Engineer: A tyrosine in a loop marks this site on the transcription elongation factor GreA, with a proline-bearing loop and a cluster of acidic residues nearby.

The target sequence is MTDTQVTWLTQEAFDRLKAELDQLIANRPVIAAEINDRREEGDLRENGGYHAAREEQGQQEARIRQLQELLNNAKVGEAPKQSGVALPGSVVKVYYDDDENDTETFLIATRQEGISDGKLEVYSPNSPLGGALLDAKVGESRTYTVPSGNVVKVTLVSAEPYQG

The starting minibinder is QSIEQLIAQTRAAMRRAMNLMDDAMGDIRQLLAQRARVPPGSPEARRIEDLLNVQIMSYARLQRKLQRLQEQLRRYQEMLRRLRAQ

Co-folded model of the target and the binder:
């Protein structure tokens, strides 16, 4: 069976996505009524408007399914309270291989619409990089393998709870 | 360590970075092709997108590293020229 990935979300992100889902579901009857009214008009003007309304409905239904799946597979928690350990909700700084000048700072979390200002990179705990760092303590090195077969070594420099 | 050794080490690091950038770009192209064959928003699409993000950011990081190494090489080469002119 294909691996089922758990999506970690902050409470804030979960609440925002749930509110979007609820709003889309509440709007279903409005969209359905508009489509039915256009269908019953029966002329060339109706054909263009009908097809546009159907396209909008399709996009909204796809988003509803996406949100339902995401939220059903979500694990929700507060940001970690401790520093020095890489956990979901941590902002971590790392360096790559043995090059302490080759650094990156990022949040370990699932990328979702509406998270932060876009200046902080986000890596999923289910990605090779994010997964390799889970439970690492400052000073520890971890490795992950990329599709080309290269092995990357990453060393944790700092881990702090996300304040966002 | 001599300046010549530092130059050689810097050139070796540059070659390794360029090779890793080529590998990352190959991964990106393959992952984009794989994503095109799966439904948007599916669990498989999300897994592919997680991998894509890692490799896209690796490419950008390696490009910055290469730029840093190129400047380092220029500095060492100038130091060597000044020493040989004495």
């Amino acid at each position: 069976m294909t691996d089922t990935q758990v999506t970690w979300l902050t409470q804030e992100a979960f609440d925002r996505l749930k509110a979007e889902l609820d709003q889309l579901i509440a709007n279903r009857p409005v969209i359905a009524a508009e489509i039915n009214d256009r269908r019953e008009e029966g002329d060339l003007r109706e054909n263009g408007g009908y097809h546009a309304a159907r396209e909008e409905q399709g996009q909204q239904e796809a988003r509803i399914r996406q949100l339902q799946e995401l939220l059903n597979n979500a694990k929700v928690g507060e940001a970690p309270k401790q520093s020095g350990v890489a956990l979901p909700g941590s902002v971590v700084k790392v360096y790559y291989d043995d090059d302490e000048n080759d650094t990156e700072t990022f949040l370990i979390a699932t990328r979702q619409e509406g998270i932060s200002d876009g200046k902080l990179e986000v890596y999923s705990p289910n990605s090779p990089l994010g997964g390799a760092l889970l439970d690492a303590k400052v000073g520890e090195s971890r490795t992950y393998t990329v599709p080309s077969g290269n092995v990357v070594k990453v060393t944790l420099v700092s881990a702090e709870p996300y304040q966002g | 360590q001599s300046i010549e050794q530092l130059i050689a080490q810097t050139r070796a690091a540059m070659r390794r970075a360029m090779n890793l950038m080529d590998d990352a770009m190959g991964d990106i192209r393959q992952l984009l092709a794989q994503r095109a064959r799966v439904p948007p928003g599916s669990p498989e699409a999300r897994r592919i997108e997680d991998l894509l993000n890692v490799q896209i950011m690796s490419y950008a990081r390696l490009q910055r590293k290469l730029q840093r190494l190129q400047e380092q090489l220029r500095r060492y080469q100038e130091m060597l020229r000044r020493l040989r002119a004495q």

How do they meet?

Analyst: Every structure and outcome here is computed, and none is measured. The binder's second helix lies across that tyrosine, target Y123, and presents R61, K65 and R68 to target D99 and D102. Its first helix meets target P147, S148 and N150.

Engineer: What does R61K, in the second helix, do?

Analyst: Predicted affinity decreases sharply. Binder R61 rests against target Y96 and D102 and forms a salt bridge with D102, whereas the mutant cannot be placed with confidence. Lysine keeps the charge, so arginine's reach and flat guanidinium group probably matter too.

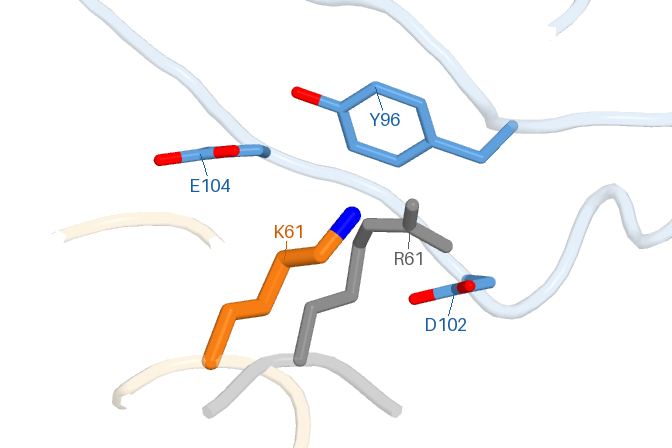
R61K beside target Y96, D102 and E104, with the old side chain gray, the new one orange and target residues blue. The close-ups each come from a single predicted structure, whose polar contacts are dashed; only those that persist from model to model count as bonds in the text.

Engineer: And R68M, farther along that helix?

Analyst: The predicted effect is strongly negative. Binder R68 pairs with target D99 and leans on N101; with methionine, no reliable pose emerges. Losing the charge opposite an aspartate is a plausible cause.

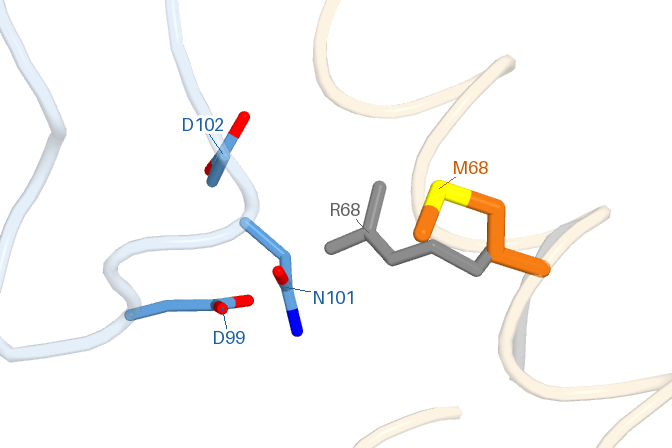
R68M laid onto the earlier pose, near target D99, N101 and D102.

Engineer: How does R61I fare?

Analyst: It is far inferior by the score, again with an uncertain pose. Short, branched isoleucine cannot form a salt bridge with target D102 and may not reach Y96.

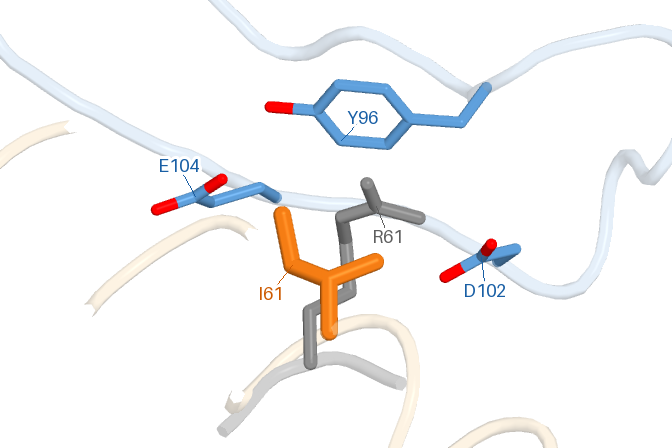
R61I laid onto the earlier pose, near target Y96, D102 and E104.

Engineer: What about D22R, in the first helix?

Analyst: This mutant is more likely to bind, by the model, and becomes the baseline. Neither side chain touches the target consistently, so contacts do not explain the gain. A more positive binder might suit this acidic site.

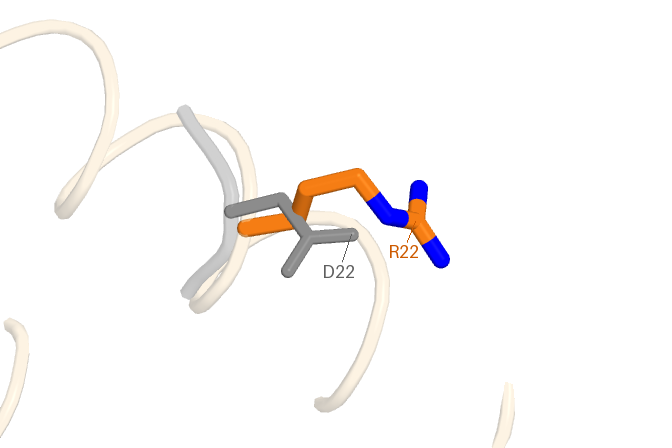
D22R, with no target residue close enough to draw.

Engineer: What comes of D27T?

Analyst: Predicted affinity is about unchanged, so D27 stays. Threonine still lies against target P147 and S148 but drops aspartate's hydrogen bonds to S148. Binder D23 loses its bond to target N150, and binder R61 its packing on D102. Perhaps in compensation, binder L31 meets P147, while binder Q55 shifts from target V146 to P147 and bonds to the S148 backbone.

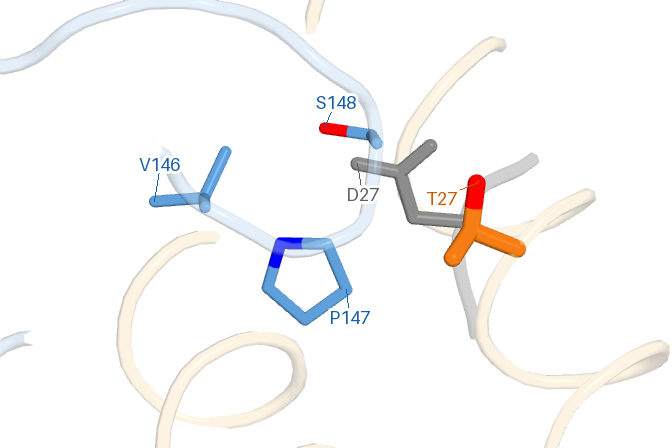
D27T beside target V146, P147 and S148.

Engineer: And G26N/L51V, with a substitution in each helix?

Analyst: The pair is superior by the score, and both join the baseline. Binder position 26 has no persistent target contact before or after, and valine at 51 sits against target P128 and P147, as leucine does. Replacing glycine may steady the helix, or valine may fit the prolines better, but neither can be credited alone.

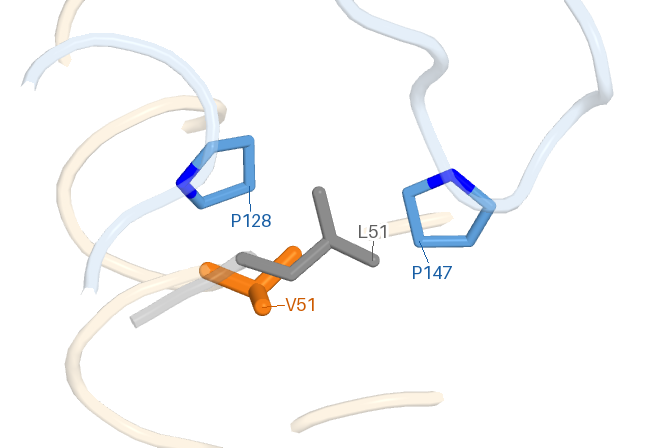
L51V beside target P128 and P147.

Engineer: Where does L31R, in the first helix, leave us?

Analyst: Predicted affinity decreases, and L31 remains. The leucine only grazes target P147, while arginine settles against it. The added contact does not explain the loss, though a proline offers no partner for the charge.

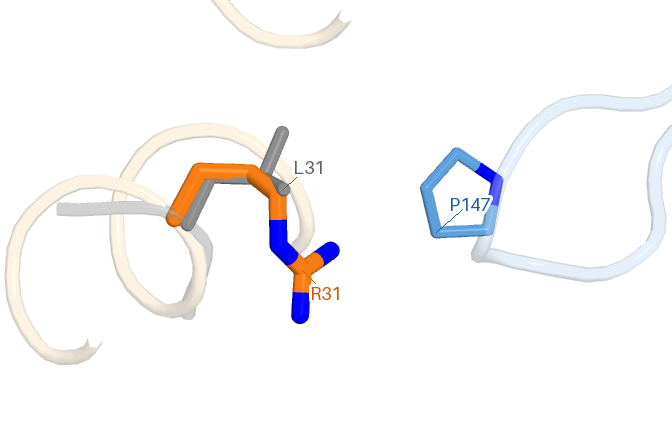
L31R beside target P147.

Engineer: What happens with D23G/R61Q?

Analyst: The mutant is less likely to bind, by the model, and is set aside. Glycine gives up binder D23's hydrogen bond to target N150. Glutamine loses the D102 salt bridge and merely brushes the target around Y96. Binder V54 also leaves target Y144. New bonds from binder R16 to target D97 and the V151 backbone, and from binder N19 to N150, apparently cannot compensate. Either substitution could be responsible.

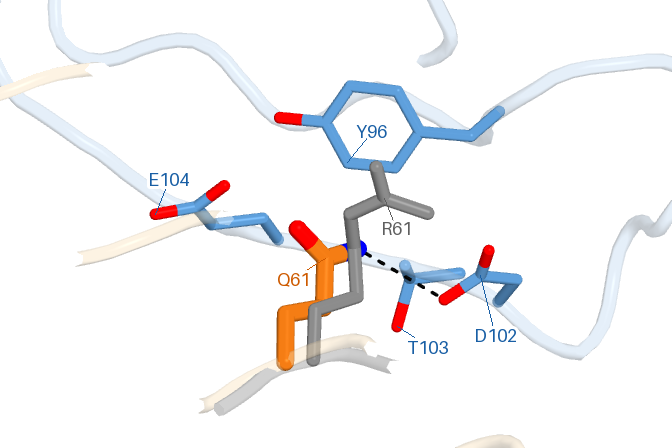
R61Q beside target Y96, D102, T103 and E104.

Engineer: How about V51I?

Analyst: The predicted effect is neutral, so valine stays. Both side chains nestle against target P128 and P147, suggesting that this nonpolar patch has room for an extra methyl group but gains nothing from it.

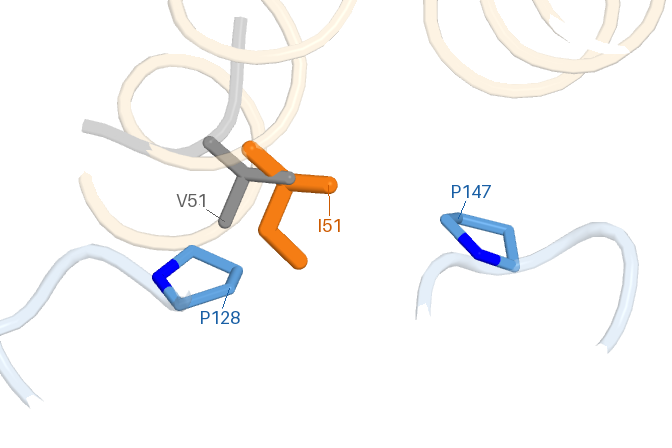
V51I beside target P128 and P147.

Engineer: And R46Q, early in the second helix?

Analyst: It is level with the baseline by the score and is not kept. Binder R46's salt bridge to target E69 gives way to a glancing contact with target Q5. That bridge seems dispensable, unlike those lost in the other arginine mutants may be.

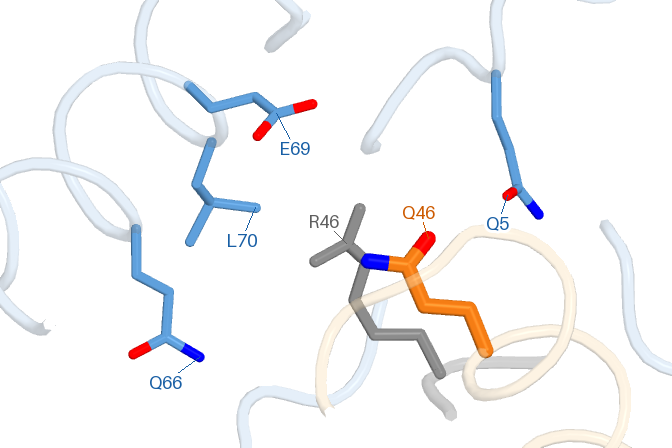
R46Q near target Q5, Q66, E69 and L70.

Engineer: What does N53H do in that helix?

Analyst: Predicted affinity increases, and H53 enters the baseline. Asparagine hydrogen-bonds to the backbone of target V122. Histidine instead bonds to target R111 and E121 and lies against both, as well as Y123. Its ring can donate and accept hydrogen bonds while offering a flat face, which probably suits this mix of charged and aromatic neighbors. Elsewhere, binder D23 gains contact with target S148, and binder V54 loses target L129.

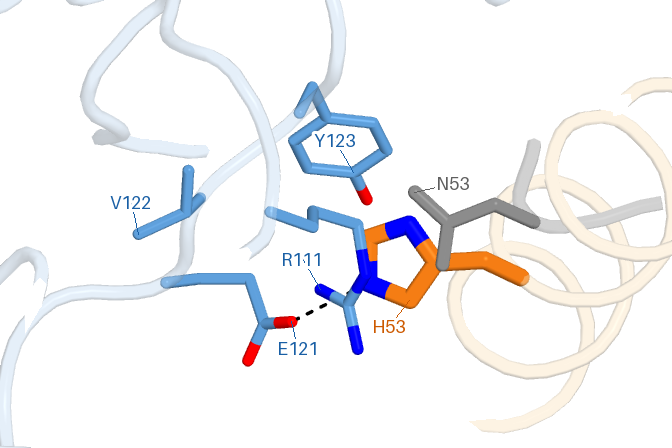
N53H beside target R111, E121, V122 and Y123.

Engineer: How does R61M compare?

Analyst: The predicted effect is negative, so R61 stays. Methionine preserves the packing against target Y96 and D102, but not the salt bridge. Taken with the lysine mutant, this suggests that the position needs arginine's shape and charge together.

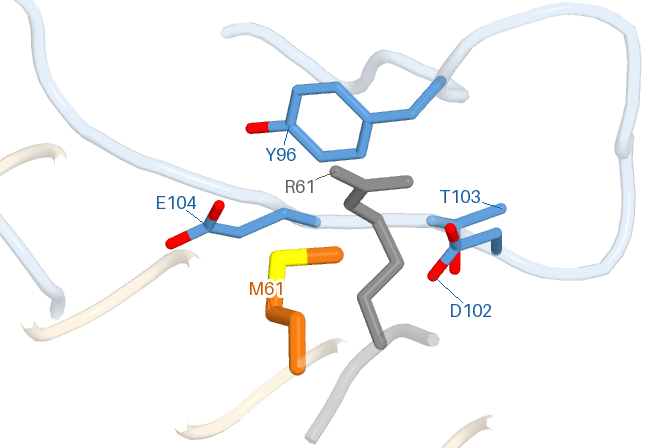
R61M beside target Y96, D102, T103 and E104.

Engineer: What about R46I?

Analyst: By the model, binding is about as likely as before, and the baseline stands. Binder R46 now only skims target Q66, and isoleucine makes no lasting contact, so there seems little to lose.

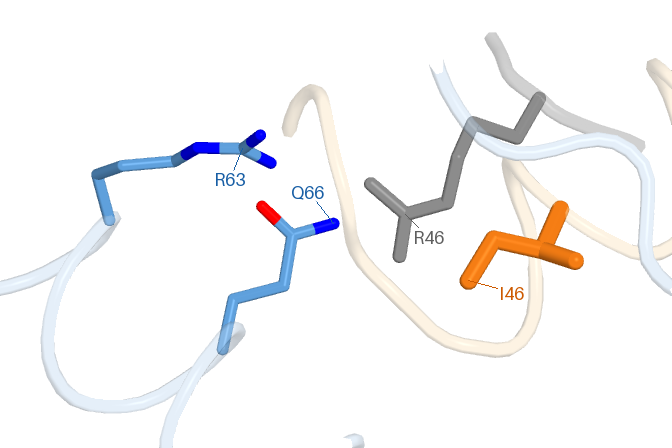
R46I near target R63 and Q66.

Engineer: And R46K?

Analyst: Predicted affinity holds steady, and arginine remains. Lysine trades the faint touch on target Q66 for faint touches on Q5, Q66 and E69. Charged, polar and nonpolar side chains all fare alike here, as expected at an interface's edge.

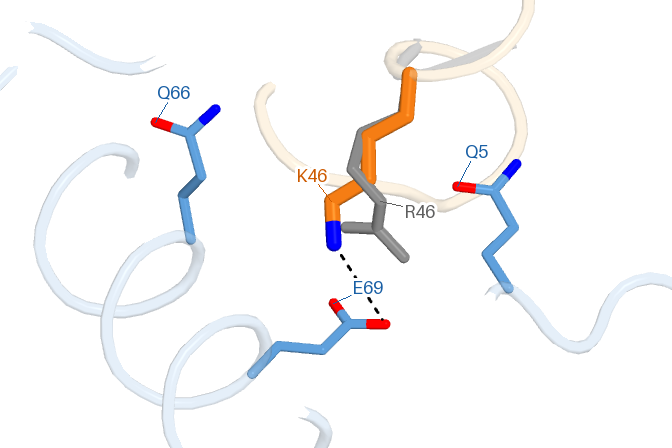
R46K near target Q5, Q66 and E69, with the old binder laid onto the new pose.

Engineer: What follows from V54A, midway along the second helix?

Analyst: The mutant is much less likely to bind, by the model, so V54 stays. Valine contacts both target Y123 and Y144, while alanine reaches only Y123. Binder D50 also loses target S127, and binder H53 its packing on E121, although binder Q55 gains P147. Removing two methyl groups probably leaves a gap by the tyrosines and loosens the surrounding fit.

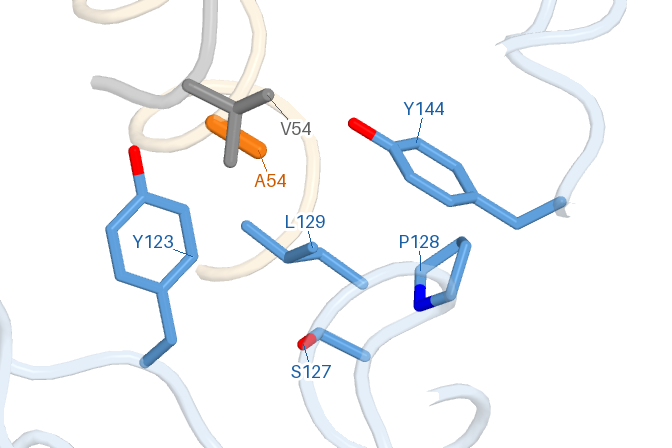
V54A beside target Y123, S127, P128, L129 and Y144.

Engineer: And Q55E, next door?

Analyst: The predicted effect is negligible, and glutamine stays. Both side chains rest on target V146, so their similar shape appears to count for more than their charge.

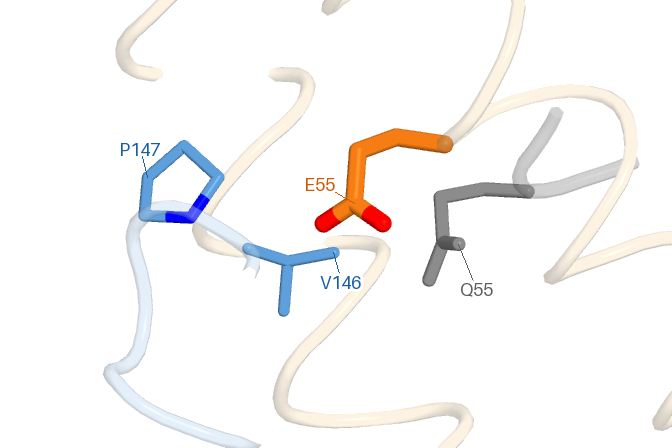
Q55E beside target V146 and P147.

Engineer: Which design comes out best overall?

Analyst: The one carrying D22R/G26N/L51V/N53H. It is far superior to the start by the score, and its interface is predicted with confidence.

Its sequence is QSIEQLIAQTRAAMRRAMNLMRDAMNDIRQLLAQRARVPPGSPEARRIEDVLHVQIMSYARLQRKLQRLQEQLRRYQEMLRRLRAQ

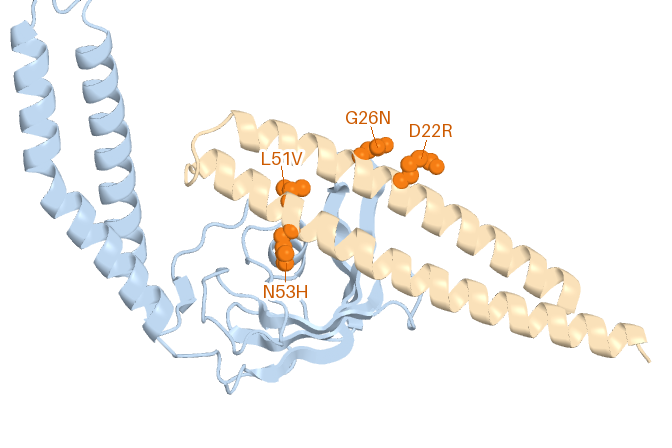
The whole final complex, with the target pale blue, the binder pale orange and side chains that differ from the start as orange spheres.

Engineer: So what does this target want from a binder?

Analyst: The predictions favor a helix with a nonpolar center and positive charges toward one end. At the center, binder V54 supplies bulk against target Y123 and Y144, M57 lies on Y123 and E121, and H53 bridges R111 and E121. Valine or isoleucine at binder position 51 covers target P128 and P147. Arginines at binder positions 61 and 68 meet target D102 and D99, alongside K65, which also pairs with D99.

On the first helix, binder D23 and D27 hydrogen-bond to target N150 and S148, though threonine is tolerated at 27. Binder position 46 is permissive, 55 accepts glutamate, and arginine at 22 is favored without a steady contact. The predictions argue against shrinking binder V54, putting arginine at 31, removing the charge at 68, or replacing R61, even with lysine.